The target is a SnoaL-like domain-containing protein. Its binding site runs across several strands, where leucine, isoleucine and phenylalanine side chains form a nonpolar patch flanked by charged residues, and extends onto neighbouring loops and a helix.

Target sequence: MTSEAIATVEAYFDAFGTRDMERVLSHFTPEATWTIPGDPALTPWAGSRTGPVEIRQSLTAFFAAVEPLAFELGTMVEVDGRVLAPGWYSSRFHPSGQVLESEMILRFTVADGLIDDYRVFEDSLGITRTHLGDPLTSTPG

The binder is a helical miniprotein of 63 residues, with this starting sequence: MSESLALYADPRLTPEEDFEDLIEVMEALGFSEEEMERLLGKLFRDDPEARERVLRVLRERRR

Predicted starting complex, target first:
């Protein structure tokens, strides 16, 4: 049983998987908010962004740094245009070359078939360490 | 720099409304309190201040 909001989010995930920037951005409203927790000085895709120009900057940084190895999306559910998408991923981060396996919860708000808010809940400290390749200088690998 | 280390723990950067929305949807999906605590604890396992903060929001909704 798929709601229209879930169908929008599914189309977004399909587009994201192809790394087709214009397809991904086409699913967002012009005023969409996009929030990835983290310090953009350390992980350049992080931060709060509004609108396709700024969202493109985040996606460009992400696609440049993150190599997907595996992705599993859990059951998506929807309440009043809010979609919760739990998932698990394994990704290699560059230039460190290190791999992180982690859970995440994505929360979307959908209005009129378009995403107008994107938020992620994830282990932002673990992601930062993996991206930088530095468990604070404790090991060679 | 120090701002990023407190990202989920800092209400200016992650207001309680963000956690309340997440919890509300999980409740609507039928997650038990135990299931929510476990998942939220795993998401913030490396950030004990953030973990304490989100669990406090969850407990305040427990009525």

All structures and outcomes here are computed predictions, and none has been measured in an experiment.

At the start, the binder's second helix lays Phe19, Leu22, Val25 and Leu29 against the nonpolar patch, while its Asp18, Asp21 and Glu24 pair with target arginines. The first and third helices and their adjoining loops add further contacts. Every swap is made in the binder, and each design is built from and compared with the current lead, the best design so far.

The first design changes leucine 22 to asparagine and glutamate 24 to aspartate, and it ranks lower than the start. Binder Leu22 rests on target Ile105 and Phe121, and binder Glu24 forms a salt bridge with target Arg82. The variant has no reliable pose. A likely cause is that asparagine brings a polar amide to side chains that offer it no good hydrogen bond, though shortening the acid may also matter.

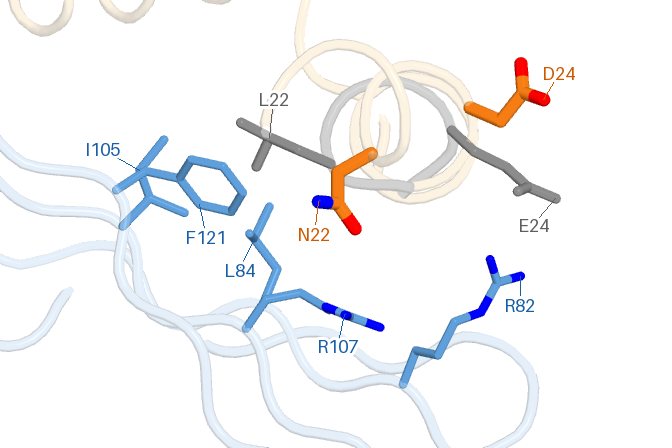
Leucine 22 to asparagine and glutamate 24 to aspartate, overlaid on the earlier pose, with old side chains gray, new ones orange, and target residues including Arg82, Ile105 and Phe121 blue. Dashes in these pictures mark polar contacts in a single prediction; some don't hold up in repeat predictions, and the text doesn't count them.

Swapping aspartate 18 to tryptophan and leucine 43 to asparagine decreases predicted affinity. In the current lead, Asp18 pairs with target Arg119, and Leu43, on the binder's third helix, lies against target Met104 and Ile105. The variant gives up both a charge pair and a hydrophobic side chain, and either loss could explain why it cannot be placed with confidence.

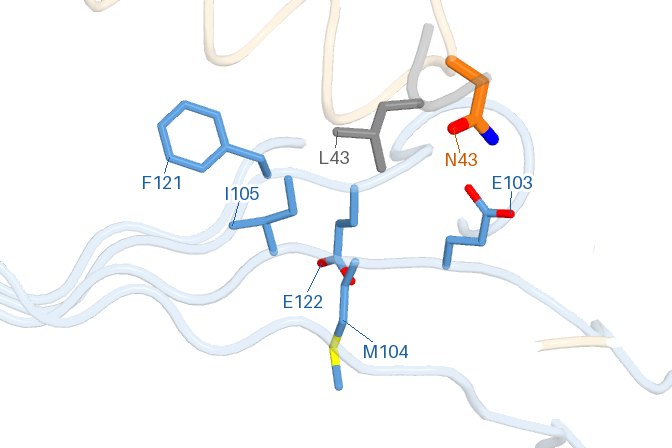
Leucine 43 to asparagine, near target Met104, Ile105 and Phe121.

With aspartate 18 to glutamate and leucine 22 to glutamine, the design ranks lower. Its binding mode is uncertain. Glutamate keeps the charge that suits target Arg119, so suspicion falls more on glutamine, another amide where leucine had covered target Ile105 and Phe121.

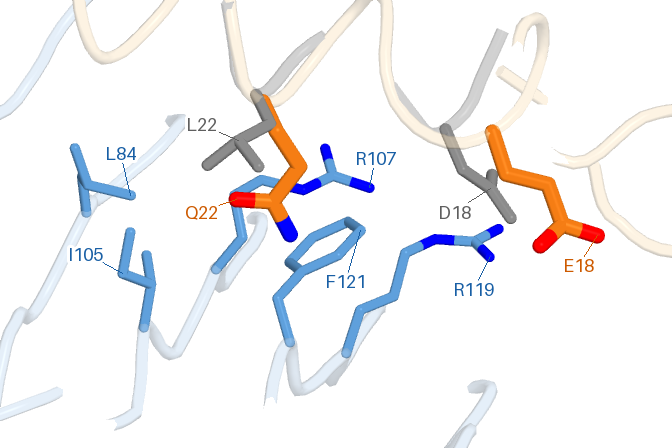
Aspartate 18 to glutamate and leucine 22 to glutamine, overlaid on the earlier pose near target Ile105, Arg119 and Phe121.

Changing leucine 7 to phenylalanine and aspartate 21 to arginine lowers the ranking. Leu7, on the binder's first helix, touches target Pro37 and Gly38, while binder Asp21 bridges to target Arg82 and Arg107. No dependable pose emerges. An arginine facing those arginines should be repelled, and the larger ring may also fit poorly against the loop.

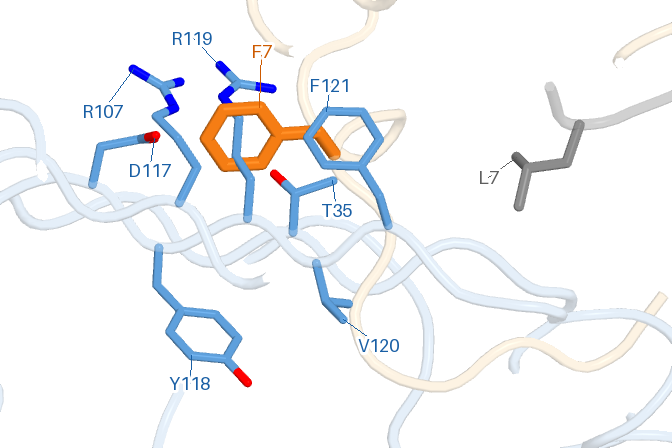
Leucine 7 to phenylalanine, overlaid on the earlier pose near target Thr35, Arg119 and Phe121.

Next come methionine 1 to glutamine and aspartate 21 to glycine, and predicted affinity decreases. Binder Met1 has no steady target contact in the current lead, so glycine is the likelier reason that the pose becomes uncertain. It removes the charge facing target Arg82 and Arg107, and its flexible backbone tends to destabilize helices.

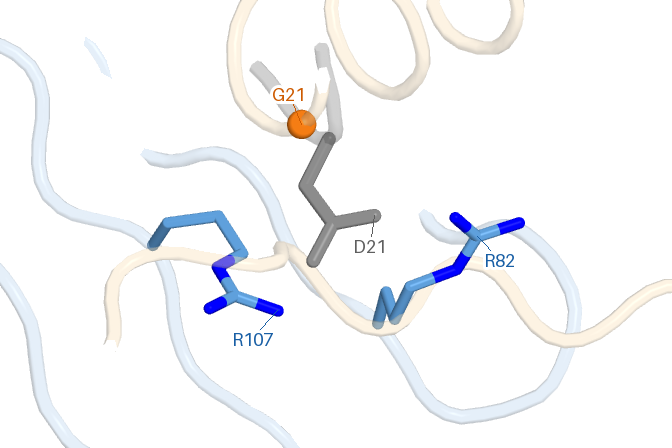
Aspartate 21 to glycine, overlaid on the earlier pose beside target Arg82 and Arg107.

A design carrying phenylalanine 19 to tryptophan and lysine 42 to isoleucine ranks lower. Binder Phe19 sits against target Phe121, and Lys42, on the binder's third helix, pairs with target Glu103. Tryptophan may be too bulky, and isoleucine cannot form a salt bridge, but there is no trustworthy pose to show which matters.

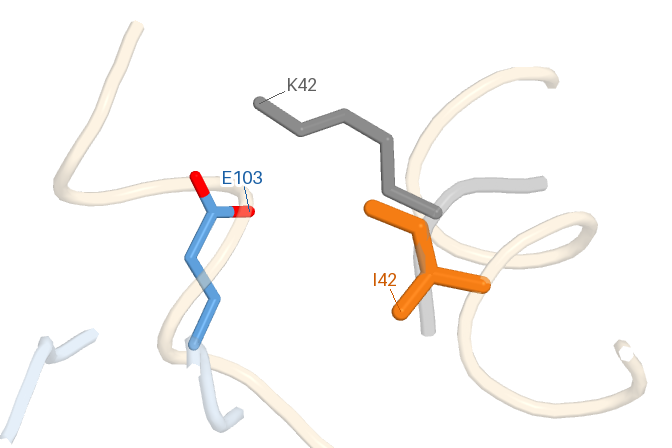
Lysine 42 to isoleucine, overlaid on the earlier pose beside target Glu103.

When leucine 22 to serine is combined with aspartate 46 to isoleucine, predicted affinity falls. The variant finds no clear placement. Serine is probably too small and polar to replace leucine on target Ile105 and Phe121. Binder Asp46, in the loop after the third helix, pairs with target Arg129 but sits near the like charge of target Asp123, so isoleucine removes both an attraction and a repulsion.

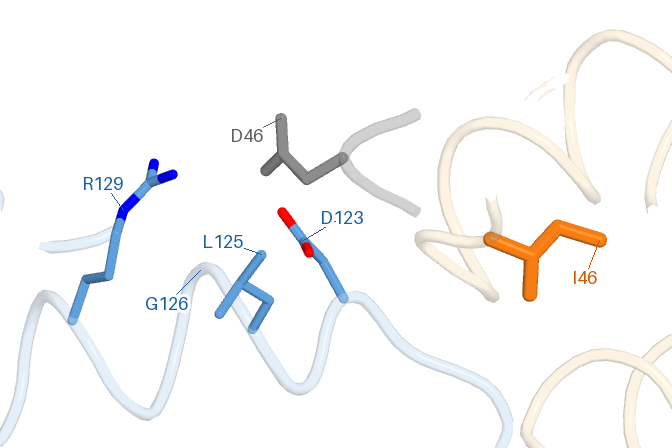
Aspartate 46 to isoleucine, overlaid on the earlier pose near target Asp123, Leu125 and Arg129.

Swapping phenylalanine 19 to valine and glutamate 24 to aspartate leaves the ranking about the same. The shorter side chains let go of target Phe121 and Arg82 and find no steady partners. The pose shifts, and binder Asp46 loses its bridge to target Arg129. These contacts appear dispensable, which points back to Leu22 as the costlier loss in the first design. The start remains the current lead.

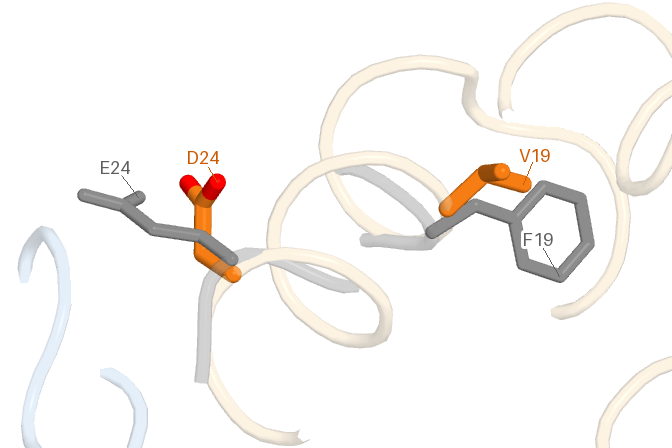
Phenylalanine 19 to valine and glutamate 24 to aspartate, with the old binder overlaid on the new pose and no target residue near enough to draw.

With leucine 29 to isoleucine and aspartate 46 to histidine, predicted affinity increases greatly. The pose shifts, and binder position 29 moves from target Val77 to Leu84. Binder His46 hydrogen-bonds to target Asp123 and nestles against target Gly126 and Leu136. Turning a repulsion into a hydrogen bond is a plausible gain, although neither swap is tested alone.

Elsewhere, binder Met26 gains contact with target Ile105, while binder Leu7 and Tyr8 leave target Pro37 and binder Asp21 loses its bridge to target Arg82. Both swaps carry forward in the new current lead.

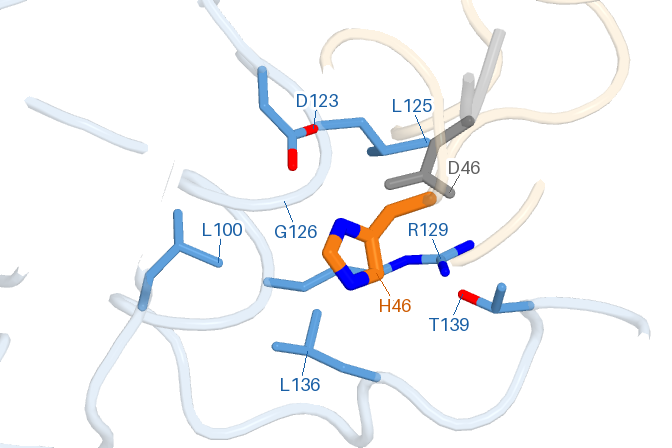
Aspartate 46 to histidine, among target Asp123, Gly126, Arg129 and Leu136.

Changing tyrosine 8 to isoleucine and valine 25 to glutamine gives a design that ranks far lower. In the current lead, the loop residue Tyr8 lies among target Leu42, Leu125, Thr128, Arg129 and Leu132 and hydrogen-bonds to target Asp134. Isoleucine has neither its ring nor its hydroxyl. Glutamine, meanwhile, puts a polar group where binder Val25 meets target Leu84. Either could account for the lack of a convincing pose.

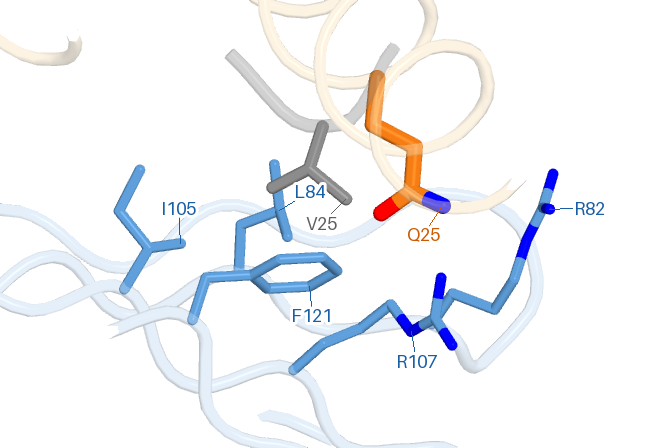
Valine 25 to glutamine, near target Leu84, Ile105 and Phe121.

The pairing of leucine 5 to aspartate with isoleucine 29 to valine decreases predicted affinity. Binder Leu5 only grazes target Arg129, and the aspartate makes no steady contact. The smaller Val29 meets target Val77 and Val79 instead of Leu84. The shifted pose gains some contacts, but binder Met26, Leu39 and His46 lose their packing on target Ile105, Glu103 and Gly126, respectively. Isoleucine's extra carbon may help seat the helix.

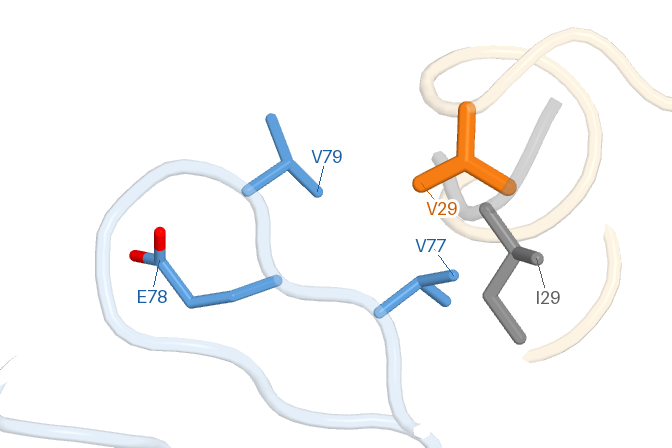
Isoleucine 29 to valine, with the old binder overlaid on the new pose near target Val77 and Val79.

After isoleucine 29 to arginine and leucine 43 to methionine, the ranking drops sharply. Binder Ile29 had rested on target Leu84, and binder Leu43 against target Glu103 and Glu122, but the variant cannot be positioned reliably. Methionine is a fairly conservative swap, so a long, charged arginine on the nonpolar patch is the more probable cause.

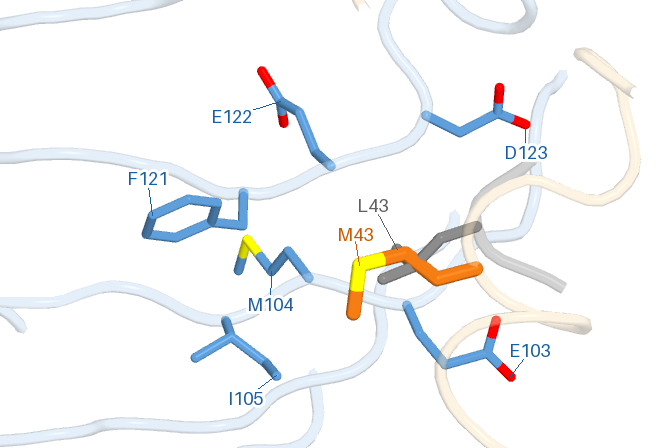
Leucine 43 to methionine, near target Glu103, Ile105 and Glu122.

A design with alanine 9 to proline and aspartate 18 to tyrosine ranks higher. Binder Ala9 has no steady contact, whereas Pro9 brushes target Pro37 and Gly38 and may stiffen its own loop. Binder Tyr18 trades the salt bridge with target Arg119 for packing against target Pro37 and Phe121, surfaces that suit an aromatic ring. As the pose shifts, binder Asp10 takes over the bridge and binder Val25 reaches target Ile105 and Phe121. This becomes the current lead.

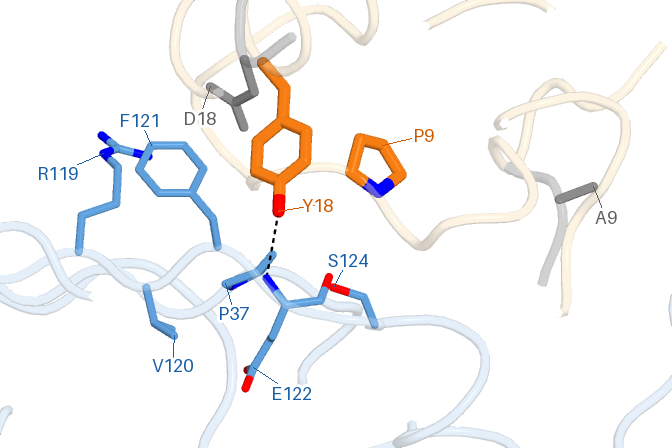
Alanine 9 to proline and aspartate 18 to tyrosine, near target Pro37, Arg119 and Phe121.

Swapping tyrosine 18 to histidine and arginine 45 to glutamate increases predicted affinity. The local contacts do not explain this. Binder His18 only skims target Arg119, giving up the tyrosine's packing. In the binder's loop, Arg45 had a salt bridge to target Asp123 and a hydrogen bond to the backbone of target Glu101, whereas Glu45 puts a like charge near that aspartate.

The gain may come from the accompanying shift in pose. Binder Leu5 forms a backbone hydrogen bond with target Gly38, binder Pro9 meets target Thr35, and binder Asp21 pairs with target Arg107, although the salt bridges from binder Asp10 and Glu24 are lost. Both swaps join the current lead.

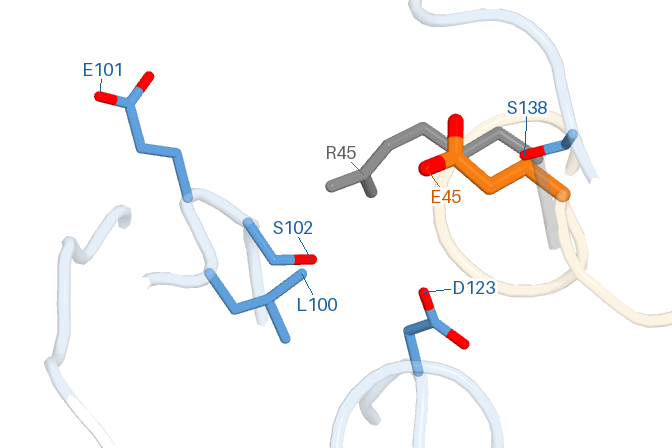
Arginine 45 to glutamate, near target Glu101, Ser102 and Asp123.

With aspartate 21 to glutamate and histidine 46 to lysine, predicted affinity decreases steeply. On charge alone, glutamate should suit target Arg107 and lysine should suit target Asp123, yet no credible pose results. Length and shape probably matter: glutamate reaches farther than aspartate, and lysine lacks the compact ring that fits against target Gly126 and Leu136.

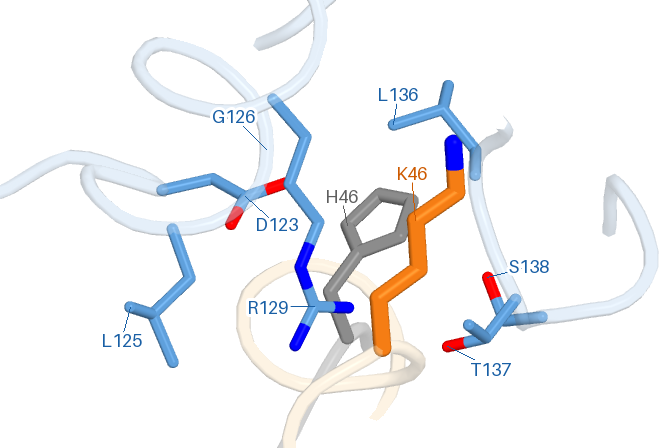
Histidine 46 to lysine, overlaid on the earlier pose near target Asp123, Arg129 and Leu136.

A design combining aspartate 21 to phenylalanine and lysine 42 to asparagine ranks far lower. Phenylalanine cannot keep the salt bridge to target Arg107, and asparagine may be too short to lie against target Ser102 as binder Lys42 does. The pose is unresolved, and either swap may contribute.

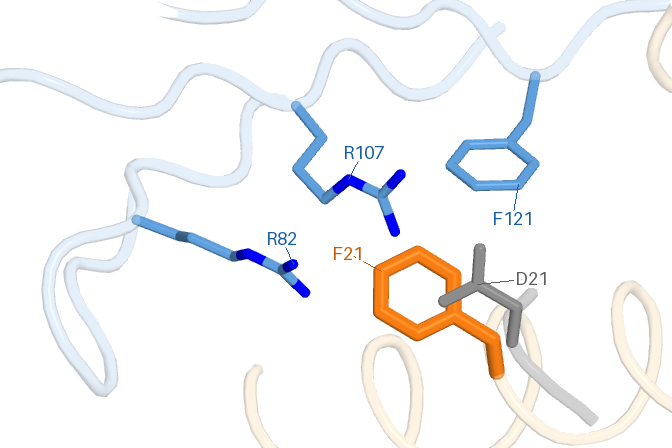
Aspartate 21 to phenylalanine, overlaid on the earlier pose near target Arg82, Arg107 and Phe121.

The best design overall is the one that introduces binder His18 and Glu45 while keeping Pro9, Ile29 and His46. It ranks far higher than the start, and its interface is predicted with confidence.

Final sequence: MSESLALYPDPRLTPEEHFEDLIEVMEAIGFSEEEMERLLGKLFEHDPEARERVLRVLRERRR

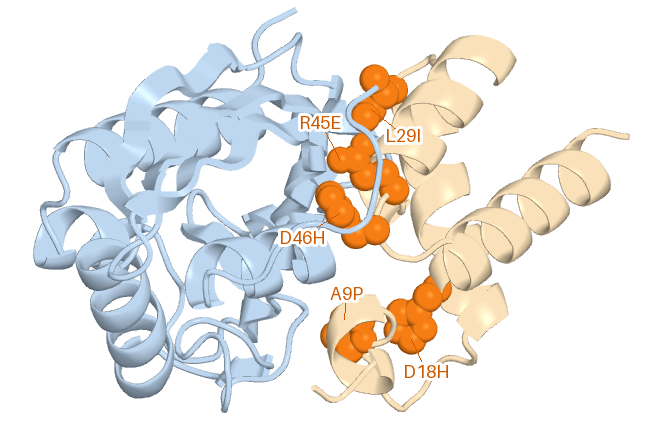
The whole final complex, with the target pale blue, the binder pale orange, and side chains that differ from the start as orange spheres.

For this target, the predictions favor a nonpolar face on the binder's second helix, with Leu22, Val25 and Ile29 covering target Leu84, Pro86, Ile105 and Phe121. Beside that face, they favor a short acid at binder position 21 for target Arg107. At binder position 46 they favor histidine, which can both hydrogen-bond to target Asp123 and fit against target Gly126 and Leu136. The binder's Leu39, Lys42 and Leu43 add packing from the third helix, while its Leu5 and Pro9 hold the target loop around Pro37.

Binder position 18 accepts several kinds of side chain, and positions 19 and 24 tolerate shortening, at least in the starting design. The predictions disfavor polar or charged residues at binder positions 22, 25 and 29, and the replacements tried for binder Tyr8, Asp21, Lys42, Leu43 and His46. Because the swaps come in pairs and the pose often moves with them, each of these preferences remains an inference.